The target is a cupin type-2 domain-containing protein, with this sequence: MKENTLPAAQALVLHELITPTEHGIASRVLARTDGGNVTLFAFDQGQGLSEHSAPYDALVMVLEGELLLTIGGEPVVAQPGTLVRMPANIPHAVDAQQSSRMLLTMLKTLKAQ

The starting design is a 63-residue minibinder: NNNDERRPIRIIVDGRAVDGTLVREGDSKVVYFEPGVIVRTPATSSPASIRRIARLILREAEQ

The two are predicted to dock like this:
Amino acid sequence: MKENTLPAAQALVLHELITPTEHGIASRVLARTDGGNVTLFAFDQGQGLSEHSAPYDALVMVLEGELLLTIGGEPVVAQPGTLVRMPANIPHAVDAQQSSRMLLTMLKTLKAQ
Amino acid sequence: NNNDERRPIRIIVDGRAVDGTLVREGDSKVVYFEPGVIVRTPATSSPASIRRIARLILREAEQ
Repeated sequence: MKENTLPAAQALVLHELITPTEHGIASRVLARTDGGNVTLFAFDQGQGLSEHSAPYDALVMVLEGELLLTIGGEPVVAQPGTLVRMPANIPHAVDAQQSSRMLLTMLKTLKAQ
Repeated sequence: NNNDERRPIRIIVDGRAVDGTLVREGDSKVVYFEPGVIVRTPATSSPASIRRIARLILREAEQ
């Protein structure tokens, strides 16, 4: 069921698009196309995504709180208003030491011609 | 004590079934999904916890 297409021509408040889950992680796909997707995440304090890899580049924009991103073994502490690239096929983990939110853009390879 | 630890696992992501292989590797449980999503969790992770985390990860990598 495809119900989460965002309305066109509206300025949406990101904080209102997702309801946090106590002791957990909430996610909401905001847009999905053949070229990739954009997903909003809300982490309660102490939550995280364990180490994983995928065959697509991802960009993390931190919206609130603070995230520890471990990318290929390299720790990156990311503050709100920053953007971090997680390359395809490089293992990464995300940890929220405090309540945090991020916007994740996953990029698929498109034919350039 | 190397009992094989390769088991099929199925994750439902937004109404679609995604099949993977769960393997224990030392102090981790690792799930491999085609076409290249790999999820590592602590060996103490429950099946429900593994499925919840994998679903979040698969949603971001959706094919």

The site spans target strands bearing Ile25, Ser27, Arg32, Asn37, Thr39, Phe41, Leu49 and Met106, and a loop from Ser50 to Tyr56. All structures and effects on binding are computed, not measured. Each round mutates the best binder so far, called the reference.

## Round 1: Gly36

Binder Gly36, in strand 4, grazes target Ser53, Ala54 and Pro55. Does p.Gly36Thr weaken or strengthen the predicted association?

Result: It weakens it, and the mutation is dropped. The variant has no reliable pose, so contacts cannot explain why.

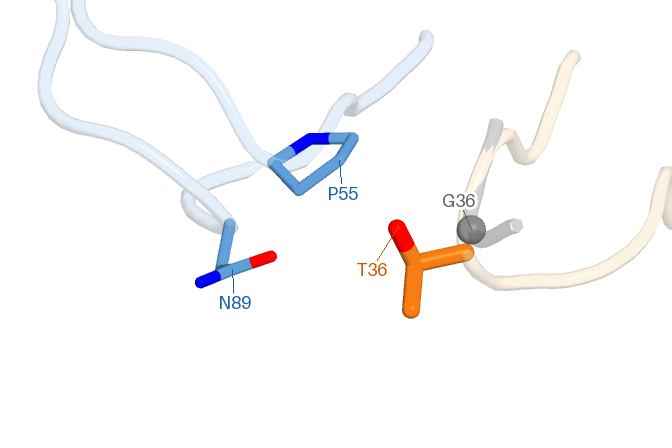
The p.Gly36Thr site, with the old residue gray, the new one orange, and target Pro55 and Asn89 blue. These views use one predicted model apiece and draw its polar contacts as dashes; the text goes by what most predictions agree on, which may be fewer bonds.

## Round 2: Ile57 and Glu60

On the binder's helix, Ile57 rests against target His52, while Glu60 hydrogen-bonds to His52, makes a backbone hydrogen bond with Asn37 and touches Leu104. Would you keep or drop p.Ile57Glu with p.Glu60Tyr?

Result: Drop the pair; predicted binding suffers. No dependable complex emerges, and this round cannot separate the two effects.

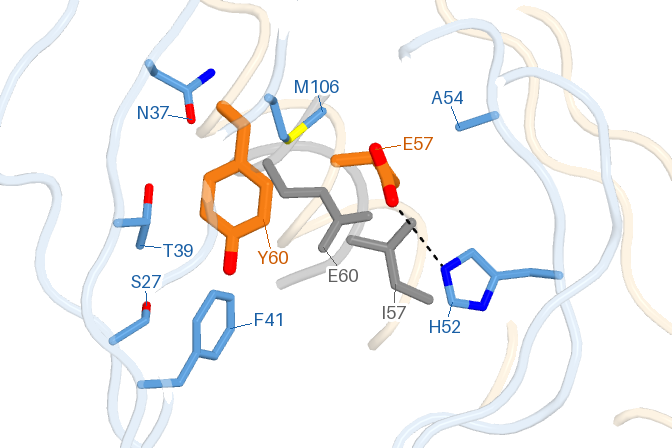
Mutations p.Ile57Glu and p.Glu60Tyr, with target residues including Asn37, Phe41 and His52.

## Round 3: Ile57

Binder Ile57, which lies against target His52, now changes alone. True or false: p.Ile57Glu would outperform the reference in predicted binding.

Result: False, it would underperform, and the starting design stays. The pose is uncertain, but a charged group probably makes a poor substitute for nonpolar packing on the histidine ring.

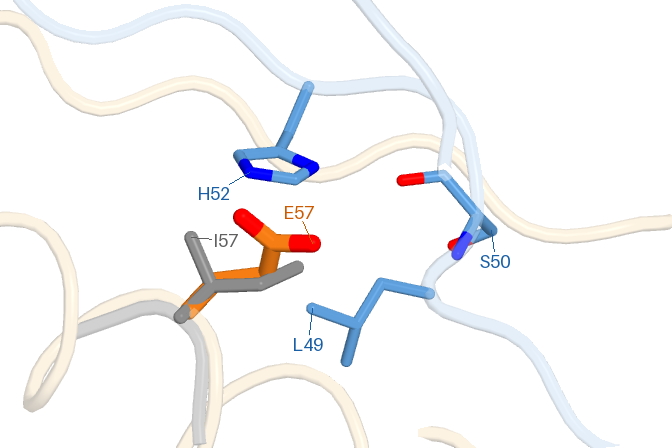
The p.Ile57Glu variant laid onto the reference pose, with target Leu49, Ser50 and His52.

## Round 4: Ile53

The binder's helical Ile53 only brushes target Gly48 and Ser50. How does p.Ile53Gln bind compared with the reference?

Result: It is predicted to bind far more tightly and becomes the reference. Gln53 hydrogen-bonds to the backbone of target Gly48 and Ser50, bonds further with Ser50, and packs against Leu49 and Ser50. Its amide likely satisfies polar groups that a hydrocarbon cannot. Elsewhere, binder Arg59 gains a backbone hydrogen bond with target Arg32, and binder Arg40 loses one with Ser50.

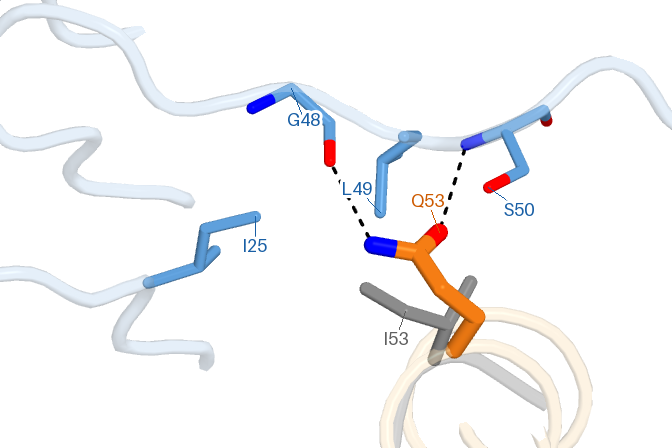
Mutation p.Ile53Gln, with target Ile25, Gly48, Leu49 and Ser50.

## Round 5: Glu60

Binder Glu60 now lies against target Leu104 and Met106, retaining its backbone hydrogen bond with Asn37. Does p.Glu60Ala weaken or strengthen the modelled association?

Result: It strengthens it and is carried forward. Ala60 preserves that bond and nestles against target Thr39 and Phe41, while binder Glu62 gains a backbone hydrogen bond with Asn37. A methyl group plausibly suits this largely nonpolar patch better than a carboxylate, which is costly to remove from water.

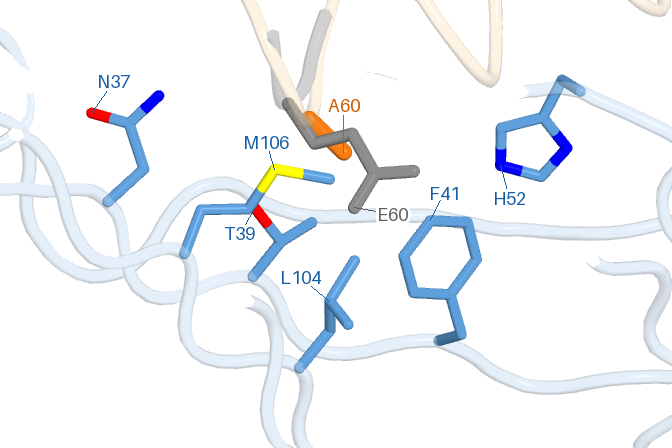
Mutation p.Glu60Ala, with target Asn37, Thr39, Phe41, His52, Leu104 and Met106.

## Round 6: Arg52

Arg52, on the binder's helix, hydrogen-bonds to target Gln47. Would you keep or drop p.Arg52Leu?

Result: Drop it; predicted binding suffers badly. The binder cannot be placed with confidence. Leucine's side chain forms no hydrogen bonds, so losing that link is a possible cause.

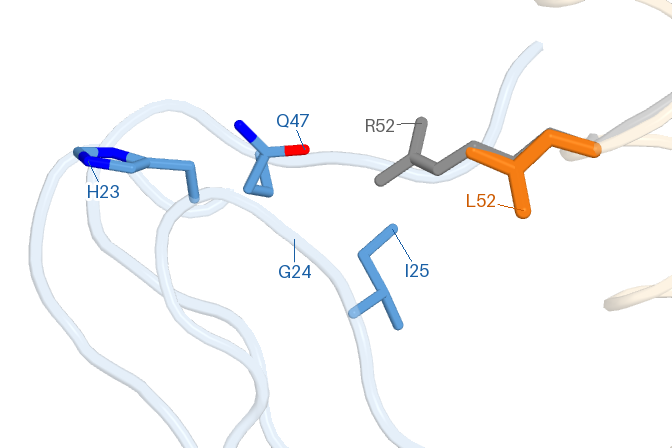
The p.Arg52Leu variant laid onto the reference pose, with target His23, Gly24, Ile25 and Gln47.

## Round 7: Arg40

Binder Arg40, in strand 4, holds target Glu51 through backbone pairing, packing and a salt bridge. True or false: p.Arg40Tyr would outperform the reference.

Result: False, it is predicted to bind far worse and is discarded. No trustworthy pose results. Tyrosine could in principle preserve the backbone pairing, which suggests that arginine's charge or shape matters.

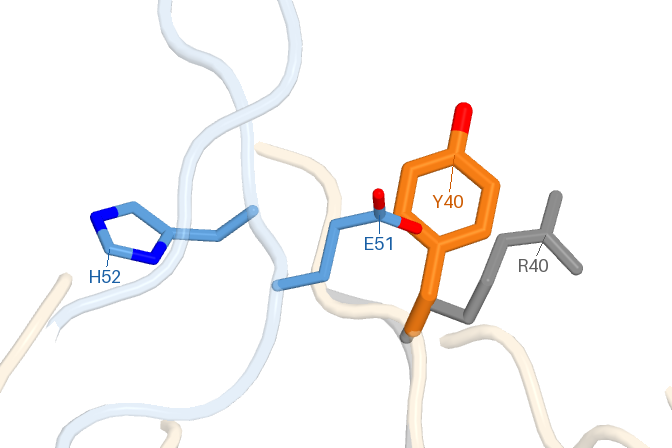
The p.Arg40Tyr variant laid onto the reference pose, with target Glu51 and His52.

## Round 8: Pro35 and Val37

In the binder, loop residue Pro35 skims target Pro55 and Tyr56, and Val37 in strand 4 sits against Ala54. How does p.Pro35Ile with p.Val37Gln compare with the reference?

Result: Predicted binding is much weaker, and neither mutation stays. Ile35 skims target Pro55, while Gln37 still meets Ala54 and adds a hydrogen bond to Tyr56. However, binder Ala61 loses its packing against target Met106, and binder Glu62 its backbone bond with Asn37. These distant losses may outweigh the new bond, and either mutation could be responsible.

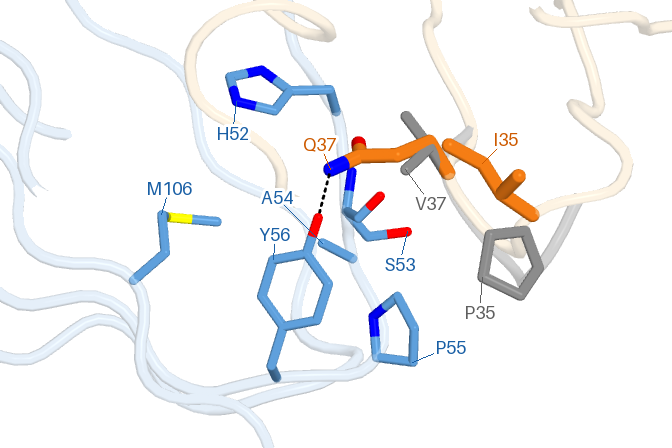
Mutations p.Pro35Ile and p.Val37Gln, with target His52 through Tyr56 and Met106.

## Round 9: Pro35 and Ile57

Binder Pro35 lightly contacts target Pro55 and Tyr56, and binder Ile57 leans on His52. Does p.Pro35Met with p.Ile57Gln weaken or strengthen the computed association?

Result: It weakens it greatly, so the reference stands. The binder adopts a different pose: Met35 grazes target Asn4 and Val29, while Gln57 hydrogen-bonds to Thr21 and the Thr19 backbone and touches Thr19 and Ala26. Losing the His52 packing may contribute, consistent with round 3, but so may losing proline's rigidity.

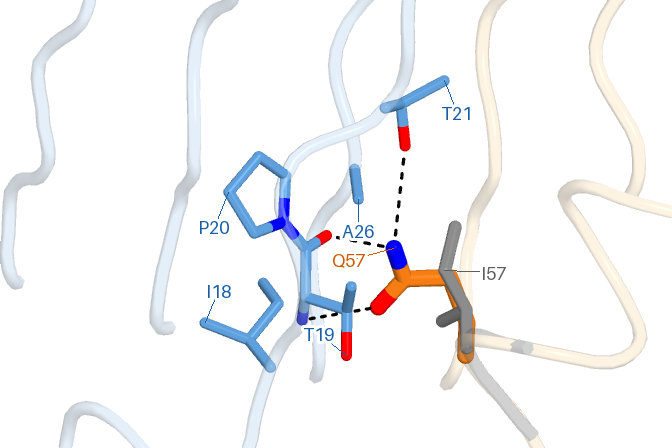
Mutation p.Ile57Gln, with the old binder laid onto the new pose near target Thr19, Thr21 and Ala26.

## Round 10: Gly36 and Val39

In binder strand 4, Gly36 brushes target Ser53 through Pro55, and Val39 presses against His52. Would you keep or drop p.Gly36Met with p.Val39Asn?

Result: Drop both; predicted binding falls sharply. There is no credible pose. Polar asparagine may spoil the packing at target His52, though its effect is not isolated.

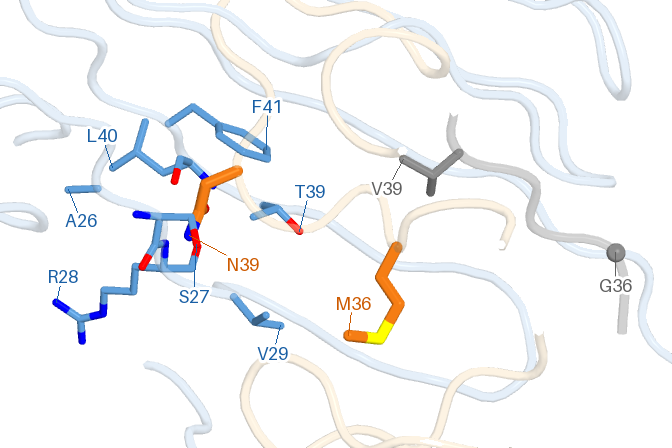
Mutations p.Gly36Met and p.Val39Asn laid onto the reference pose, with target Ala26 through Val29 and Thr39 through Phe41.

## Round 11: Leu56 and Gln63

The binder's helical Leu56 packs against target Ile25 and Leu49, and its terminal Gln63 against Lys108. True or false: p.Leu56Ser with p.Gln63Tyr would outperform the reference.

Result: False, it would underperform in predicted binding and is set aside. Ser56 scarcely reaches target Phe41 and Leu49, and Tyr63 finds no steady partner. Binder Glu62 gains a salt bridge to target Lys108, but binder Arg59, Ala61 and Glu62 lose their respective contacts with Arg32, Met106 and Asn37. Reduced hydrophobic packing is one likely contributor.

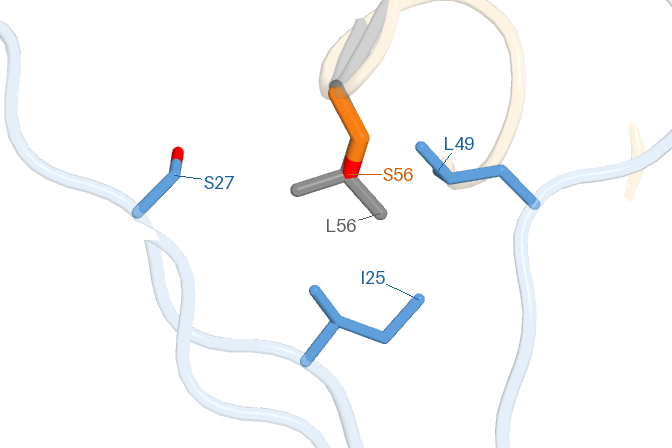
Mutation p.Leu56Ser, with target Ile25, Ser27 and Leu49.

## Round 12: Leu56

Binder Leu56, the partner of target Ile25 and Leu49, now changes alone. How does p.Leu56Lys bind compared with the reference?

Result: It is expected to bind far more weakly, so leucine stays. Lys56 touches target Ile25 and hydrogen-bonds to its backbone, but no longer packs against Leu49. Together with the serine variant, this suggests that the patch prefers nonpolar bulk.

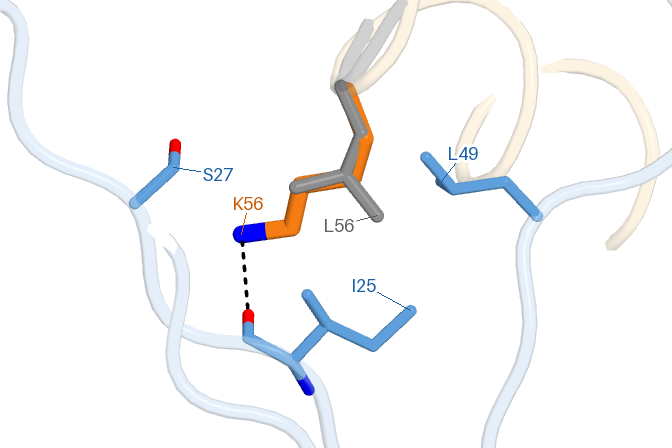
Mutation p.Leu56Lys, with target Ile25, Ser27 and Leu49.

## Round 13: Gly36

Binder Gly36 makes only glancing contact with target Ser53 through Pro55. Does p.Gly36Glu weaken or strengthen the predicted association?

Result: It does neither appreciably, and glycine stays. Glu36 rests on target Pro55, so there is apparently room for a side chain. Threonine's branching near the backbone might explain round 1, although the reference differs there.

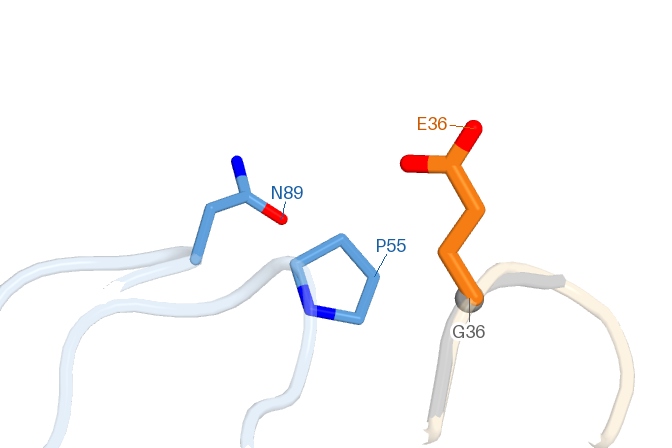
Mutation p.Gly36Glu, with target Pro55 and Asn89.

## Round 14: Glu62

Glu62, in the binder's tail, makes backbone hydrogen bonds with target Arg32 and Asn37. Would you keep or drop p.Glu62Arg?

Result: Either way; predicted binding hardly shifts, and the reference is unchanged. Arg62 retains only the bond with target Arg32. Tolerance of a charge reversal suggests that this position works mainly through its backbone.

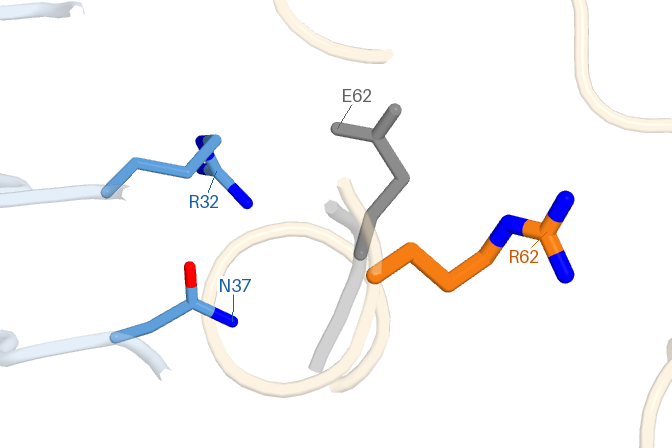
Mutation p.Glu62Arg, with target Arg32 and Asn37.

## Round 15: Ser49 and Glu62

The binder's helical Ser49 has no lasting target contact, while its Glu62 has backbone bonds with target Arg32 and Asn37. True or false: p.Ser49Phe with p.Glu62Ile would outperform the reference.

Result: True, it is predicted to bind better, and both mutations are kept. Phe49 grazes target Ser50, and Ile62 preserves the backbone bonds. Binder Asp14 gains a salt bridge with target Arg32, although binder Arg16 also brings a like charge near it. The bridge may help, but neither mutation can be credited alone.

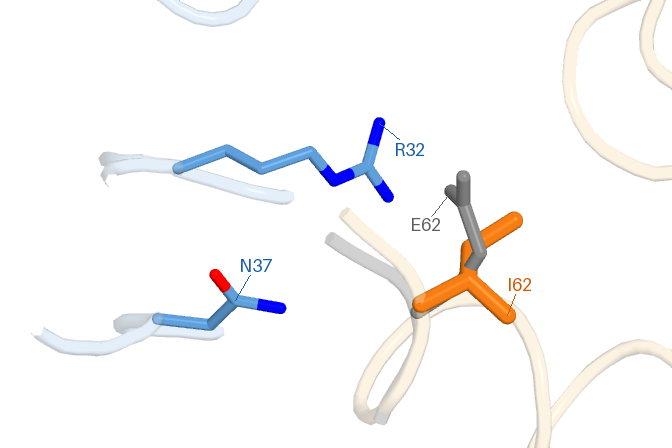
Mutation p.Glu62Ile, with target Arg32 and Asn37.

## Round 16: Ala61

Ala61, at the end of the binder's helix, tucks against target Met106. How does p.Ala61Glu bind compared with the reference?

Result: Modelled binding is much weaker, so alanine stays. The pose shifts, leaving Glu61 in faint contact with target Arg28. A longer, charged side chain probably fits poorly against the methionine.

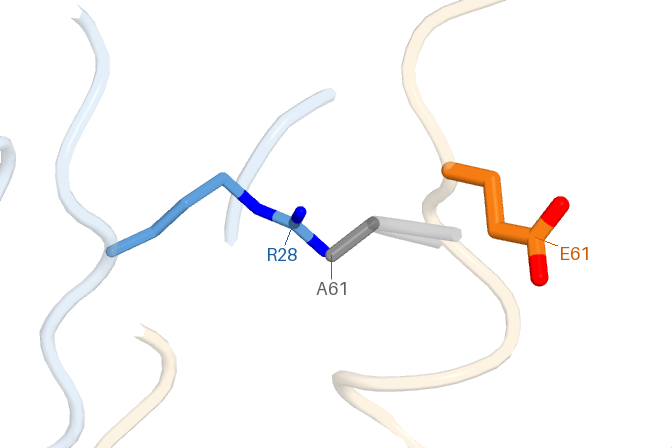
Mutation p.Ala61Glu, with the old binder laid onto the new pose near target Arg28.

## Round 17: Asp14

Asp14, in a binder loop, forms a salt bridge with target Arg32. Does p.Asp14Trp weaken or strengthen the predicted association?

Result: It weakens it severely and is dropped. Without a reliable pose the cause is uncertain, but lost charge pairing and added bulk are both plausible.

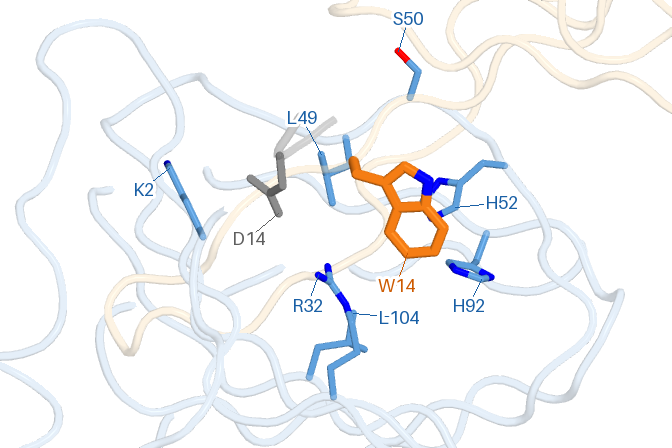
The p.Asp14Trp variant laid onto the reference pose, with target residues including Arg32, Leu49 and His52.

## What does this target want from a binder?

The best design in the series carries p.Ser49Phe, p.Ile53Gln, p.Glu60Ala and p.Glu62Ile, and is predicted to bind far better than the start: NNNDERRPIRIIVDGRAVDGTLVREGDSKVVYFEPGVIVRTPATSSPAFIRRQARLILRAAIQ

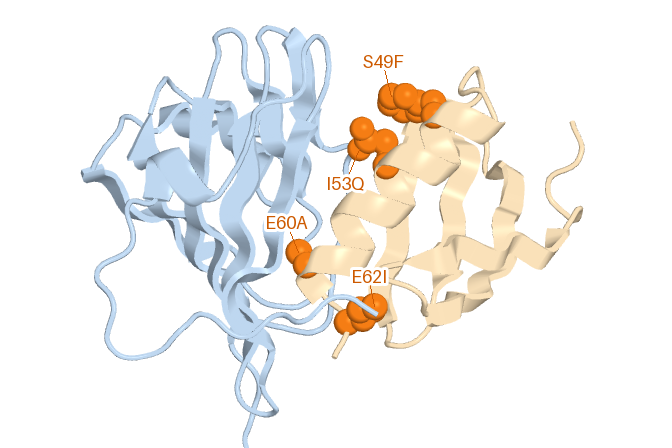
The final complex, with the target pale blue, the binder pale orange and side chains that differ from the start as orange spheres.

The predictions favor a helix that matches polar and nonpolar patches closely. Binder Gln53 offers an amide to target Gly48 and Ser50, and arginine is preferred over leucine at position 52. Hydrophobic Leu56 covers target Ile25 and Leu49, and Ile57 covers His52. Small alanines suit binder position 60, against target Thr39 and Phe41, and position 61, against Met106.

Beyond the helix, they favor backbone pairing of binder Ile38 and Arg40 with target Ser53 and Glu51, plus complementary charges: binder Arg40 for target Glu51, and binder Asp14 for target Arg32. Binder position 62 accepts varied side chains, while Phe49 and Ile62 are supported only as a pair.

The predictions argue against removing those salt bridges, or placing lysine at binder position 56 or glutamate at 57, 60 or 61. A new hydrogen bond appears to be a poor trade when it costs established packing.